Target, a galectin from the carp family (Cyprinidae): MAELSAVRHELVSIFIMKSAAETSLSAVPFCGGIRGAMRPGKKITIMGVVNADPDSFDISLTCGCGDVALDMCVRFEDREILRNACVSDSWGEEERSIPYFPFIAEQPFRLEIHCDHPRFRVLVDGHQLFDFYHRVTPLTAIDSIQISGSLTITKLN

Starting design, a 64-residue minibinder: SRPLTPAERRELWRRMEKLRASLKALVAEYGRKAEGDPQARRDLEELQIMLQRLEFMMEEEAAQ

Modelled complex:
């Protein structure tokens, strides 16, 4: 018990030390523009720490027209990650498949969204968690990212 | 925010190495405990994710 608590604290401490060296902190909920264009080769990196006693958090890629290109909802109670898109006010088919649930209360994570030609690839701590085939075109319409819920953002670029 | 100095990076690396050793020892310990103990199994799963995260961070740090 004491050893488990010690390793948890040390991992967060190391993560914050590395984050503080190269980042600016961002408040949650966050809404901001995507730098550059969303196109194949674009990578968005989100580093954060999950809150104590978390319920859920959301990351969304959105368009000026109101479309949602990717909505990613992390739910802690059921350990599910729900993905969908909203095109012309119509939500599509929800996707849930993941190889494992990587988010732990009070622990850090590094999440990367890679835009490829046919799909987004989402990695957590260097390992692919899921992909999501594009439903919104053109990709350049995707111009904003929104992040909300039970997390603290330590780096976003 | 500013870049870490070389001394700070060396100390960071030392801390990461020590933590990796501690996590590996705990994974082995909890691997033995997890048979028939649901709490130990949950703790093992978390320890494995933490070790995976640390090793990813060490790979990134070494690549700088």
């Amino acid at each position: 018990m004491a050893e488990l608590s010690a390793v948890r604290h040390e991992l967060v401490s190391i993560f914050i030390m590395k984050s503080a060296a190269e980042t600016s902190l961002s408040a949650v909920p966050f809404c901001g523009g995507i730098r550059g264009a969303m196109r194949p080769g674009k990578k968005i990196t989100i580093m954060g720490v999950v809150n104590a006693d978390p319920d859920s958090f959301d990351i969304s890629l959105t368009c000026g027209c109101g479309d949602v290109a990717l909505d990613m909802c992390v739910r802690f109670e059921d350990r599910e990650i729900l993905r969908n898109a909203c095109v012309s006010d119509s939500w599509g088919e929800e996707e849930r498949s993941i190889p494992y649930f990587p988010f732990i209360a009070e622990q850090p994570f590094r999440l990367e969204i890679h835009c490829d030609h046919p799909r987004f690839r989402v990695l957590v701590d260097g390992h692919q968690l899921f992909d999501f085939y594009h439903r919104v075109t053109p990709l350049t319409a995707i111009d904003s990212i929104q992040i909300s819920g039970s997390l603290t953002i330590t780096k976003l670029n | 925010s500013r870049p870490l100095t070389p001394a700070e990076r060396r100390e960071l690396w030392r801390r990461m190495e020590k933590l990796r050793a501690s996590l590996k020892a705990l994974v082995a310990e909890y691997g033995r405990k997890a048979e028939g103990d649901p709490q130990a199994r949950r703790d093992l799963e978390e320890l494995q994710i933490m070790l995976q995260r640390l090793e990813f961070m060490m790979e990134e740090e070494a690549a700088q």

The site centres on a target helix that exposes Leu4, Val7, Leu11, Ile14 and Phe15 among the charged Arg8, Glu10 and Lys18. Beside it lie strands and loops carrying Tyr100, Ile104, Arg110 and Asp125. The binder's first helix runs along the target helix, while its second touches both regions.

All structures and outcomes here are computed, with no experimental confirmation. Each candidate makes one swap in the baseline, the best design up to that point.

The E46R candidate seems, by prediction, to bind much less strongly than the baseline. Glu46, in the binder's second helix, forms a salt bridge with target Arg8 and rests against Ile104. Arginine loses the bridge and only grazes Ile104. A positive charge probably sits badly near Arg8, and Glu46 stays.

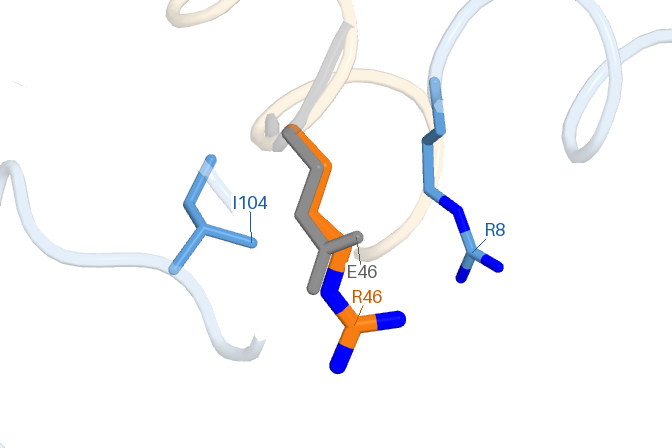
E46R beside target Arg8 and Ile104, with the old side chain in gray, the new one in orange and target residues in blue. Dashes in these pictures mark polar contacts in a single prediction; the text follows the consensus of the predictions, so the two can differ.

After L23I, the binder is predicted to hold on about as tightly as the baseline. Both side chains reach from the first helix to target Val7, while binder Leu26 shifts from target Glu3 to Ala2. Either hydrophobic shape appears to serve, and Leu23 is retained.

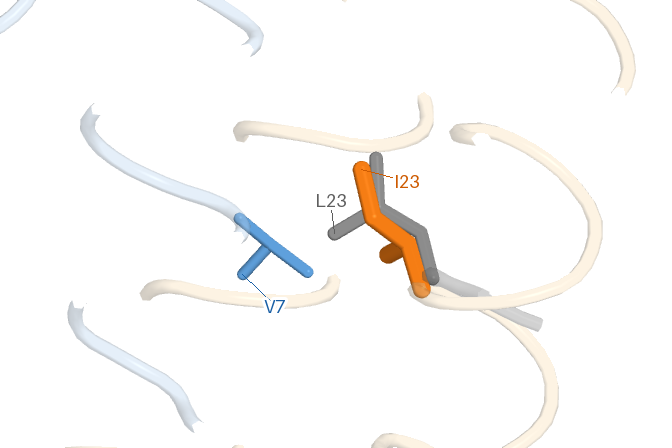
L23I beside target Val7.

For R2N, predicted binding is on par with the baseline. This position in the binder's opening loop only brushes target Ala21, as arginine or asparagine, so its charge seems to matter little. The swap is not kept.

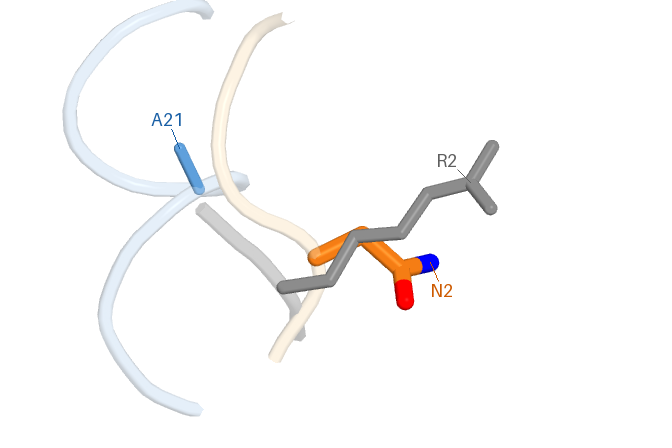
R2N near target Ala21.

Next is P3F, with a predicted loss of affinity. Proline and phenylalanine both make only glancing contact with target Ala21, which leaves the result unexplained. Proline may help shape the binder's opening loop, and it stays.

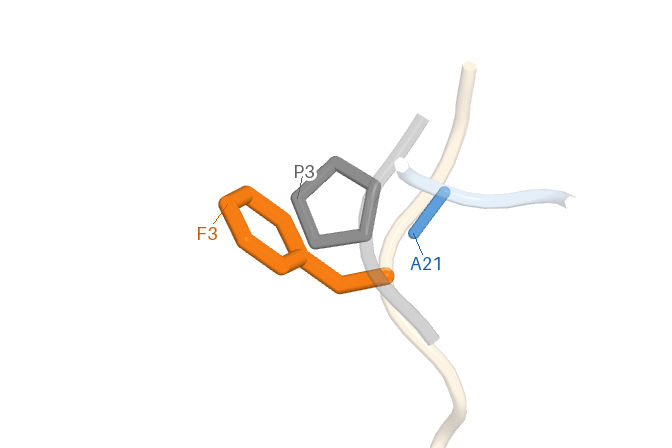
P3F near target Ala21.

R53M is predicted to reduce affinity. Arg53, in the binder's second helix, lies against target Phe109 and forms a salt bridge with Asp125. Methionine still touches both and adds Phe15, but cannot form the bridge. Elsewhere, binder Glu45 pairs with target Arg79. The new contacts apparently do not repay what is lost, and the baseline stands.

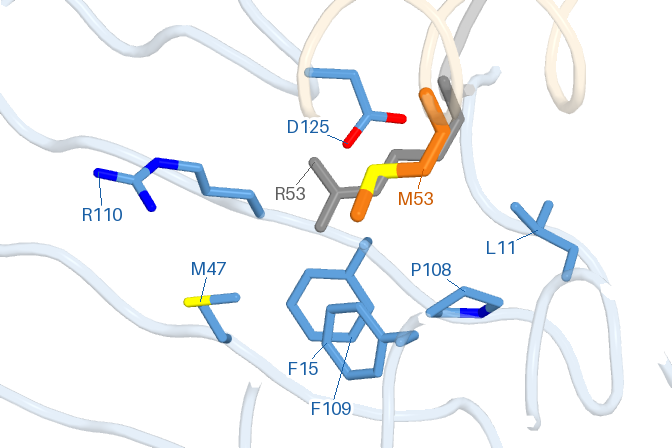
R53M among target residues including Phe15, Phe109 and Asp125.

If we introduce L54Y, we expect much looser binding. Binder Leu54 sits against Leu11 on the hydrophobic face of the target helix. Tyrosine hardly reaches Leu11, and binder Met50 loses target Val7. The larger ring probably disturbs the fit between the helices, so leucine remains.

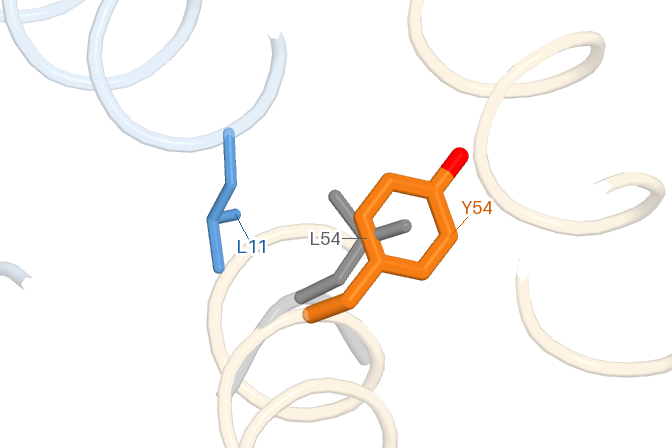
L54Y beside target Leu11.

The F56R candidate appears in the model to bind far less strongly than the baseline. Phe56, in the second helix, covers target Arg110, Asp125 and Gly126. Arginine finds a salt bridge with target Glu112 but brings its positive charge close to Arg110. Binder Gln52 also loses its hydrogen bond to target Tyr100 and its packing against His127. Repulsion and these losses plausibly outweigh the new bridge, and the swap is dropped.

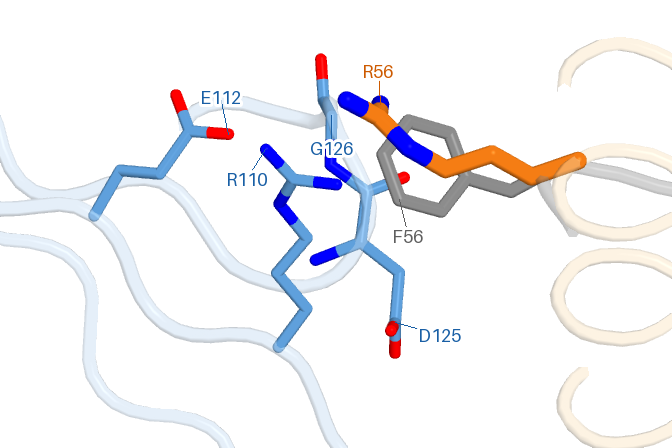
F56R with target Arg110, Glu112, Asp125 and Gly126.

After R53I, the binder is predicted to grip the target more tightly than the baseline does. Isoleucine gives up arginine's contact with target Phe109 and its bridge to Asp125, and settles against Leu11. Binder Met16 also gains target Lys18. Methionine lost the same bridge and fared worse, so the benefit probably comes from a compact, branched side chain fitting against Leu11. This candidate becomes the baseline.

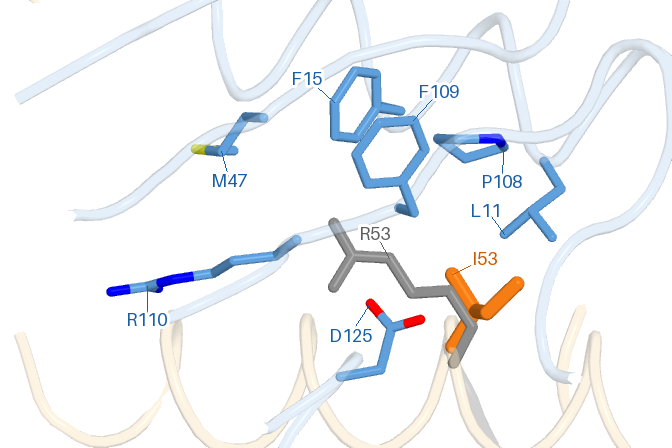
R53I among target residues including Leu11, Phe109 and Asp125.

With S1F, computed binding is much weaker than the baseline's. The binder's first residue, Ser1, touches target Ala21 and hydrogen-bonds to its backbone. Phenylalanine lies against Ala21 and Glu22 without that bond. A small polar residue may anchor this end better, and serine stays.

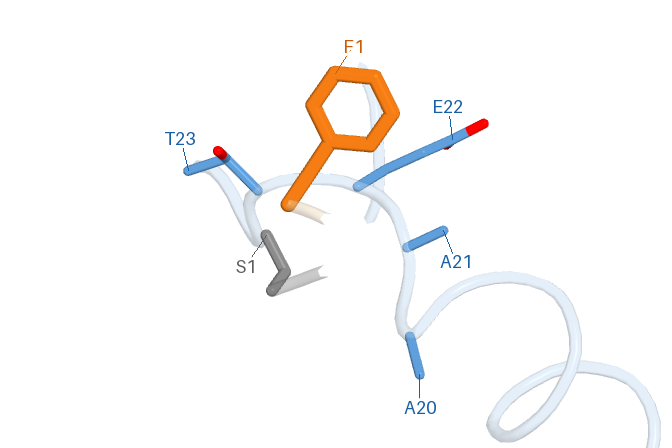
S1F near target Ala21 and Glu22.

For E60T, the predicted outcome is a large loss of affinity. Glu60, late in the binder's second helix, forms a salt bridge with target Arg110. The shorter threonine hydrogen-bonds to target Lys18 instead, and the whole binder shifts. Some contacts appear, but binder Leu12 and Met16 leave Lys18, and binder Tyr30 leaves target Leu4. The loss may reflect this rearrangement more than any single bond. Glu60 is retained.

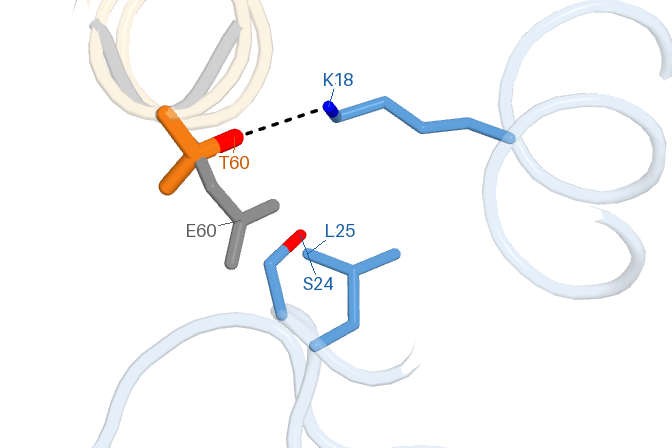
E60T with target Lys18, Ser24 and Leu25, the old binder laid onto the new pose.

F56N is predicted to enhance affinity. Of phenylalanine's partners on the target, Arg110, Asp125 and Gly126, asparagine keeps only Asp125, so added contact does not explain the gain. A small, neutral, polar side chain may suit this charged patch better than an aromatic ring or the positive arginine tried earlier. The baseline now carries R53I and F56N.

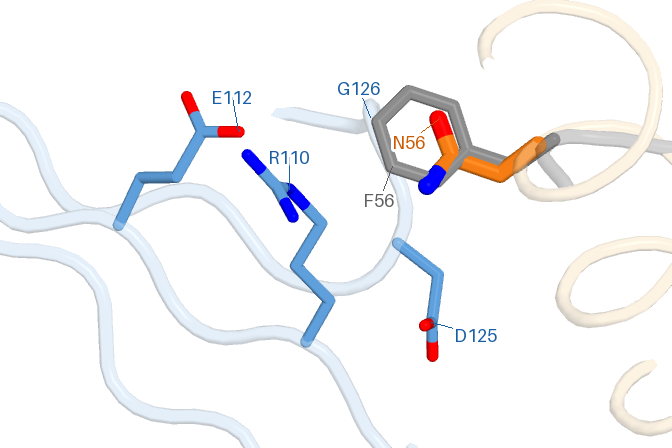
F56N with target Arg110, Glu112, Asp125 and Gly126.

If we introduce E60R, we expect binding to hold steady. In this baseline, binder Glu60 bridges to both target Lys18 and Arg110. Arginine loses those bridges yet still lies against Arg110, despite their like charges. Binder Leu12 also loses target Met17, and Met16 loses Lys18. Set beside threonine's result on the previous baseline, this suggests that length may matter more than charge here. The swap is not adopted.

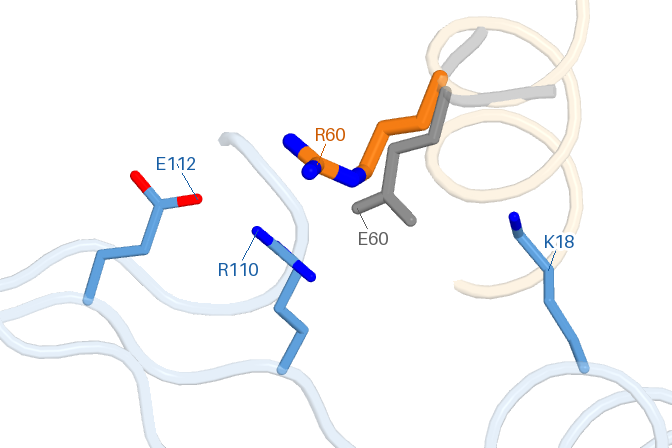
E60R with target Lys18, Arg110 and Glu112.

The I53F candidate is modelled to bind much less strongly than the baseline. Binder Ile53 here touches target Leu11 and Asp125. Phenylalanine keeps Leu11 and reaches Phe15, Met47, Pro108 and Phe109, but binder Met16, Leu19 and Met50 lose target Lys18, Ile14 and Val7, respectively. The ring likely gains local contact by wedging the helices apart, so isoleucine stays.

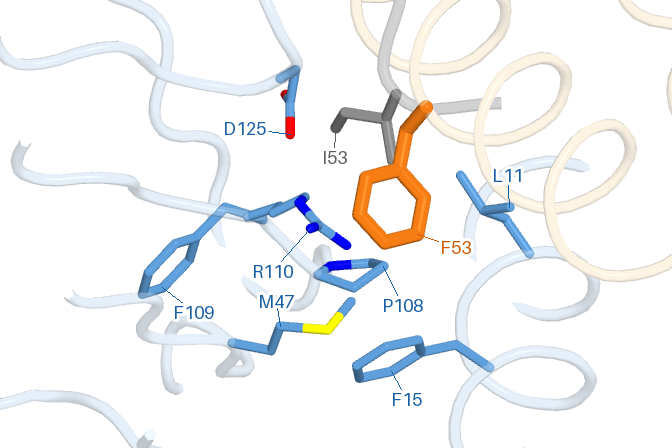
I53F among target residues including Leu11, Phe15, Met47, Pro108 and Phe109.

After M50K, the predicted hold is far looser than the baseline's. Met50, in the second helix, rests on target Val7, Arg8 and Leu11. With lysine, the binder cannot be placed reliably, so its contacts are unknown. A positive charge in a hydrophobic spot beside Arg8 is a plausible cause. Met50 remains.

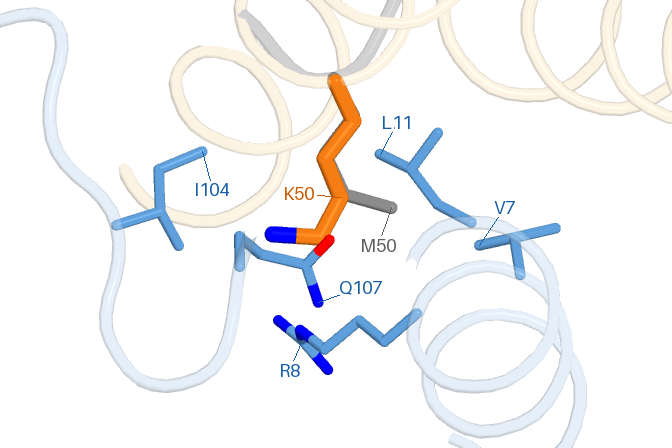
M50K laid onto the earlier design's pose, with target residues including Val7, Arg8 and Leu11.

For E61I, predicted binding is weaker than the baseline's. Near the end of the second helix, Glu61 forms a salt bridge with target Lys18. Isoleucine merely rests against that lysine, and binder Met16 loses touch with it. Small gains elsewhere, including binder Arg42 against target Arg79, apparently do not replace the charge pair. Glu61 is kept.

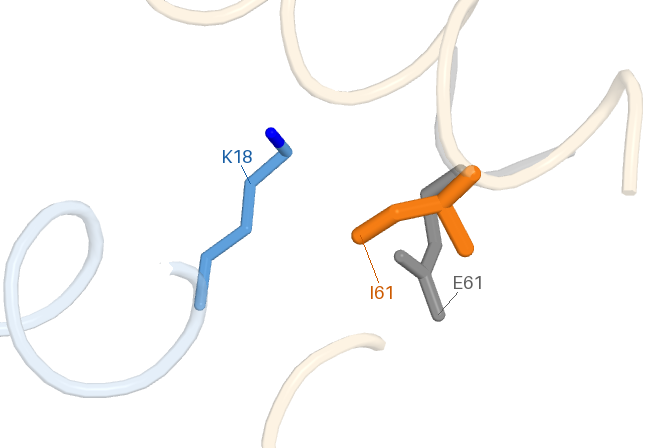
E61I beside target Lys18.

With R2F, the prediction is a loss of affinity. Arginine skims target Ala21, and phenylalanine skims Ala20 as well, which does little to explain the result. Since asparagine was tolerated, this loop position may prefer a polar residue. The baseline stands.

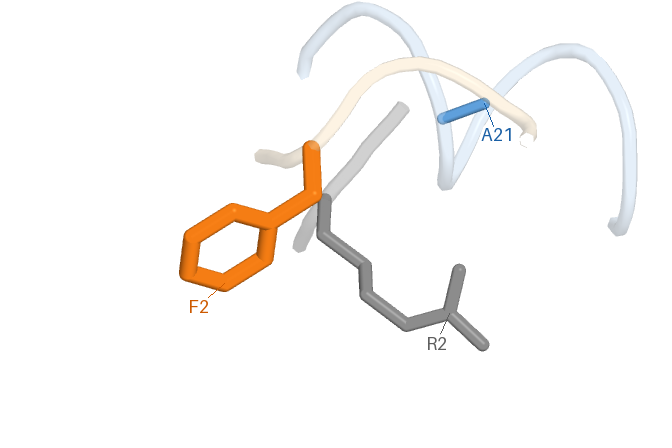
R2F near target Ala21.

I49F is predicted to reduce affinity sharply. Ile49, in the binder's second helix, fits against Pro102 and Ile104 in a target loop. The phenylalanine candidate has no dependable placement on the target, perhaps because the ring is too bulky for that space. Isoleucine stays.

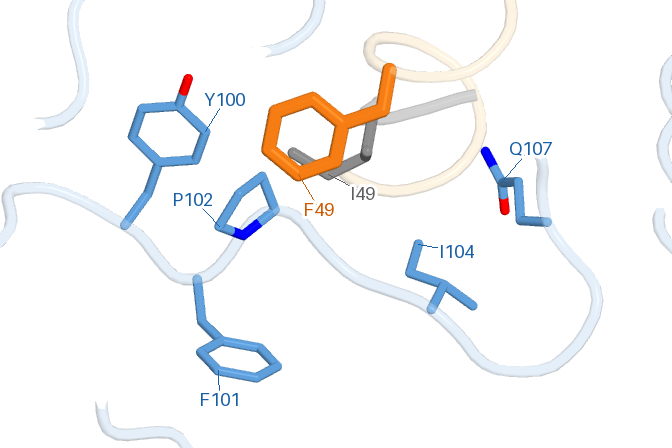
I49F with target residues including Tyr100, Pro102 and Ile104.

The best design carries R53I and F56N. It has a confidently modelled interface and is predicted to bind much more strongly than the starting design.

Final design: SRPLTPAERRELWRRMEKLRASLKALVAEYGRKAEGDPQARRDLEELQIMLQILENMMEEEAAQ

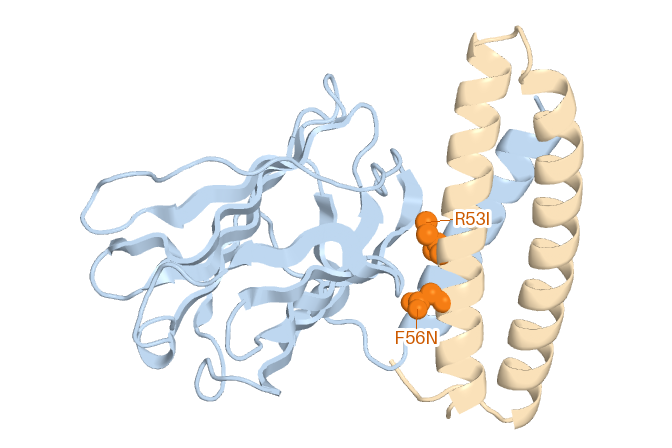
The final complex, with the target in pale blue, the binder in pale orange and the side chains that differ from the start as orange spheres.

For this target, the predictions favor closely fitting aliphatic side chains along the target helix: binder Met50, Ile53 and Leu54 around target Leu11, and leucine or isoleucine at binder position 23 against Val7. Binder Ile49 covers the neighbouring loop. Binder Leu12, Arg15, Met16 and Leu19 also contact the target helix, though they are untested.

Around this core, the predictions favor glutamate at binder positions 46 and 61, facing target Arg8 and Lys18. Position 56 does best with a small, neutral, polar residue beside target Asp125, and position 60 seems to need a long side chain that reaches Arg110. The binder's opening loop fares best with Ser1, a polar residue at position 2, and Pro3.

The swaps to avoid are aromatic rings at binder positions 1 to 3, 49, 53 and 54, and positive charges at 46, 50 and 56. As position 53 shows, touching more target residues need not improve predicted binding.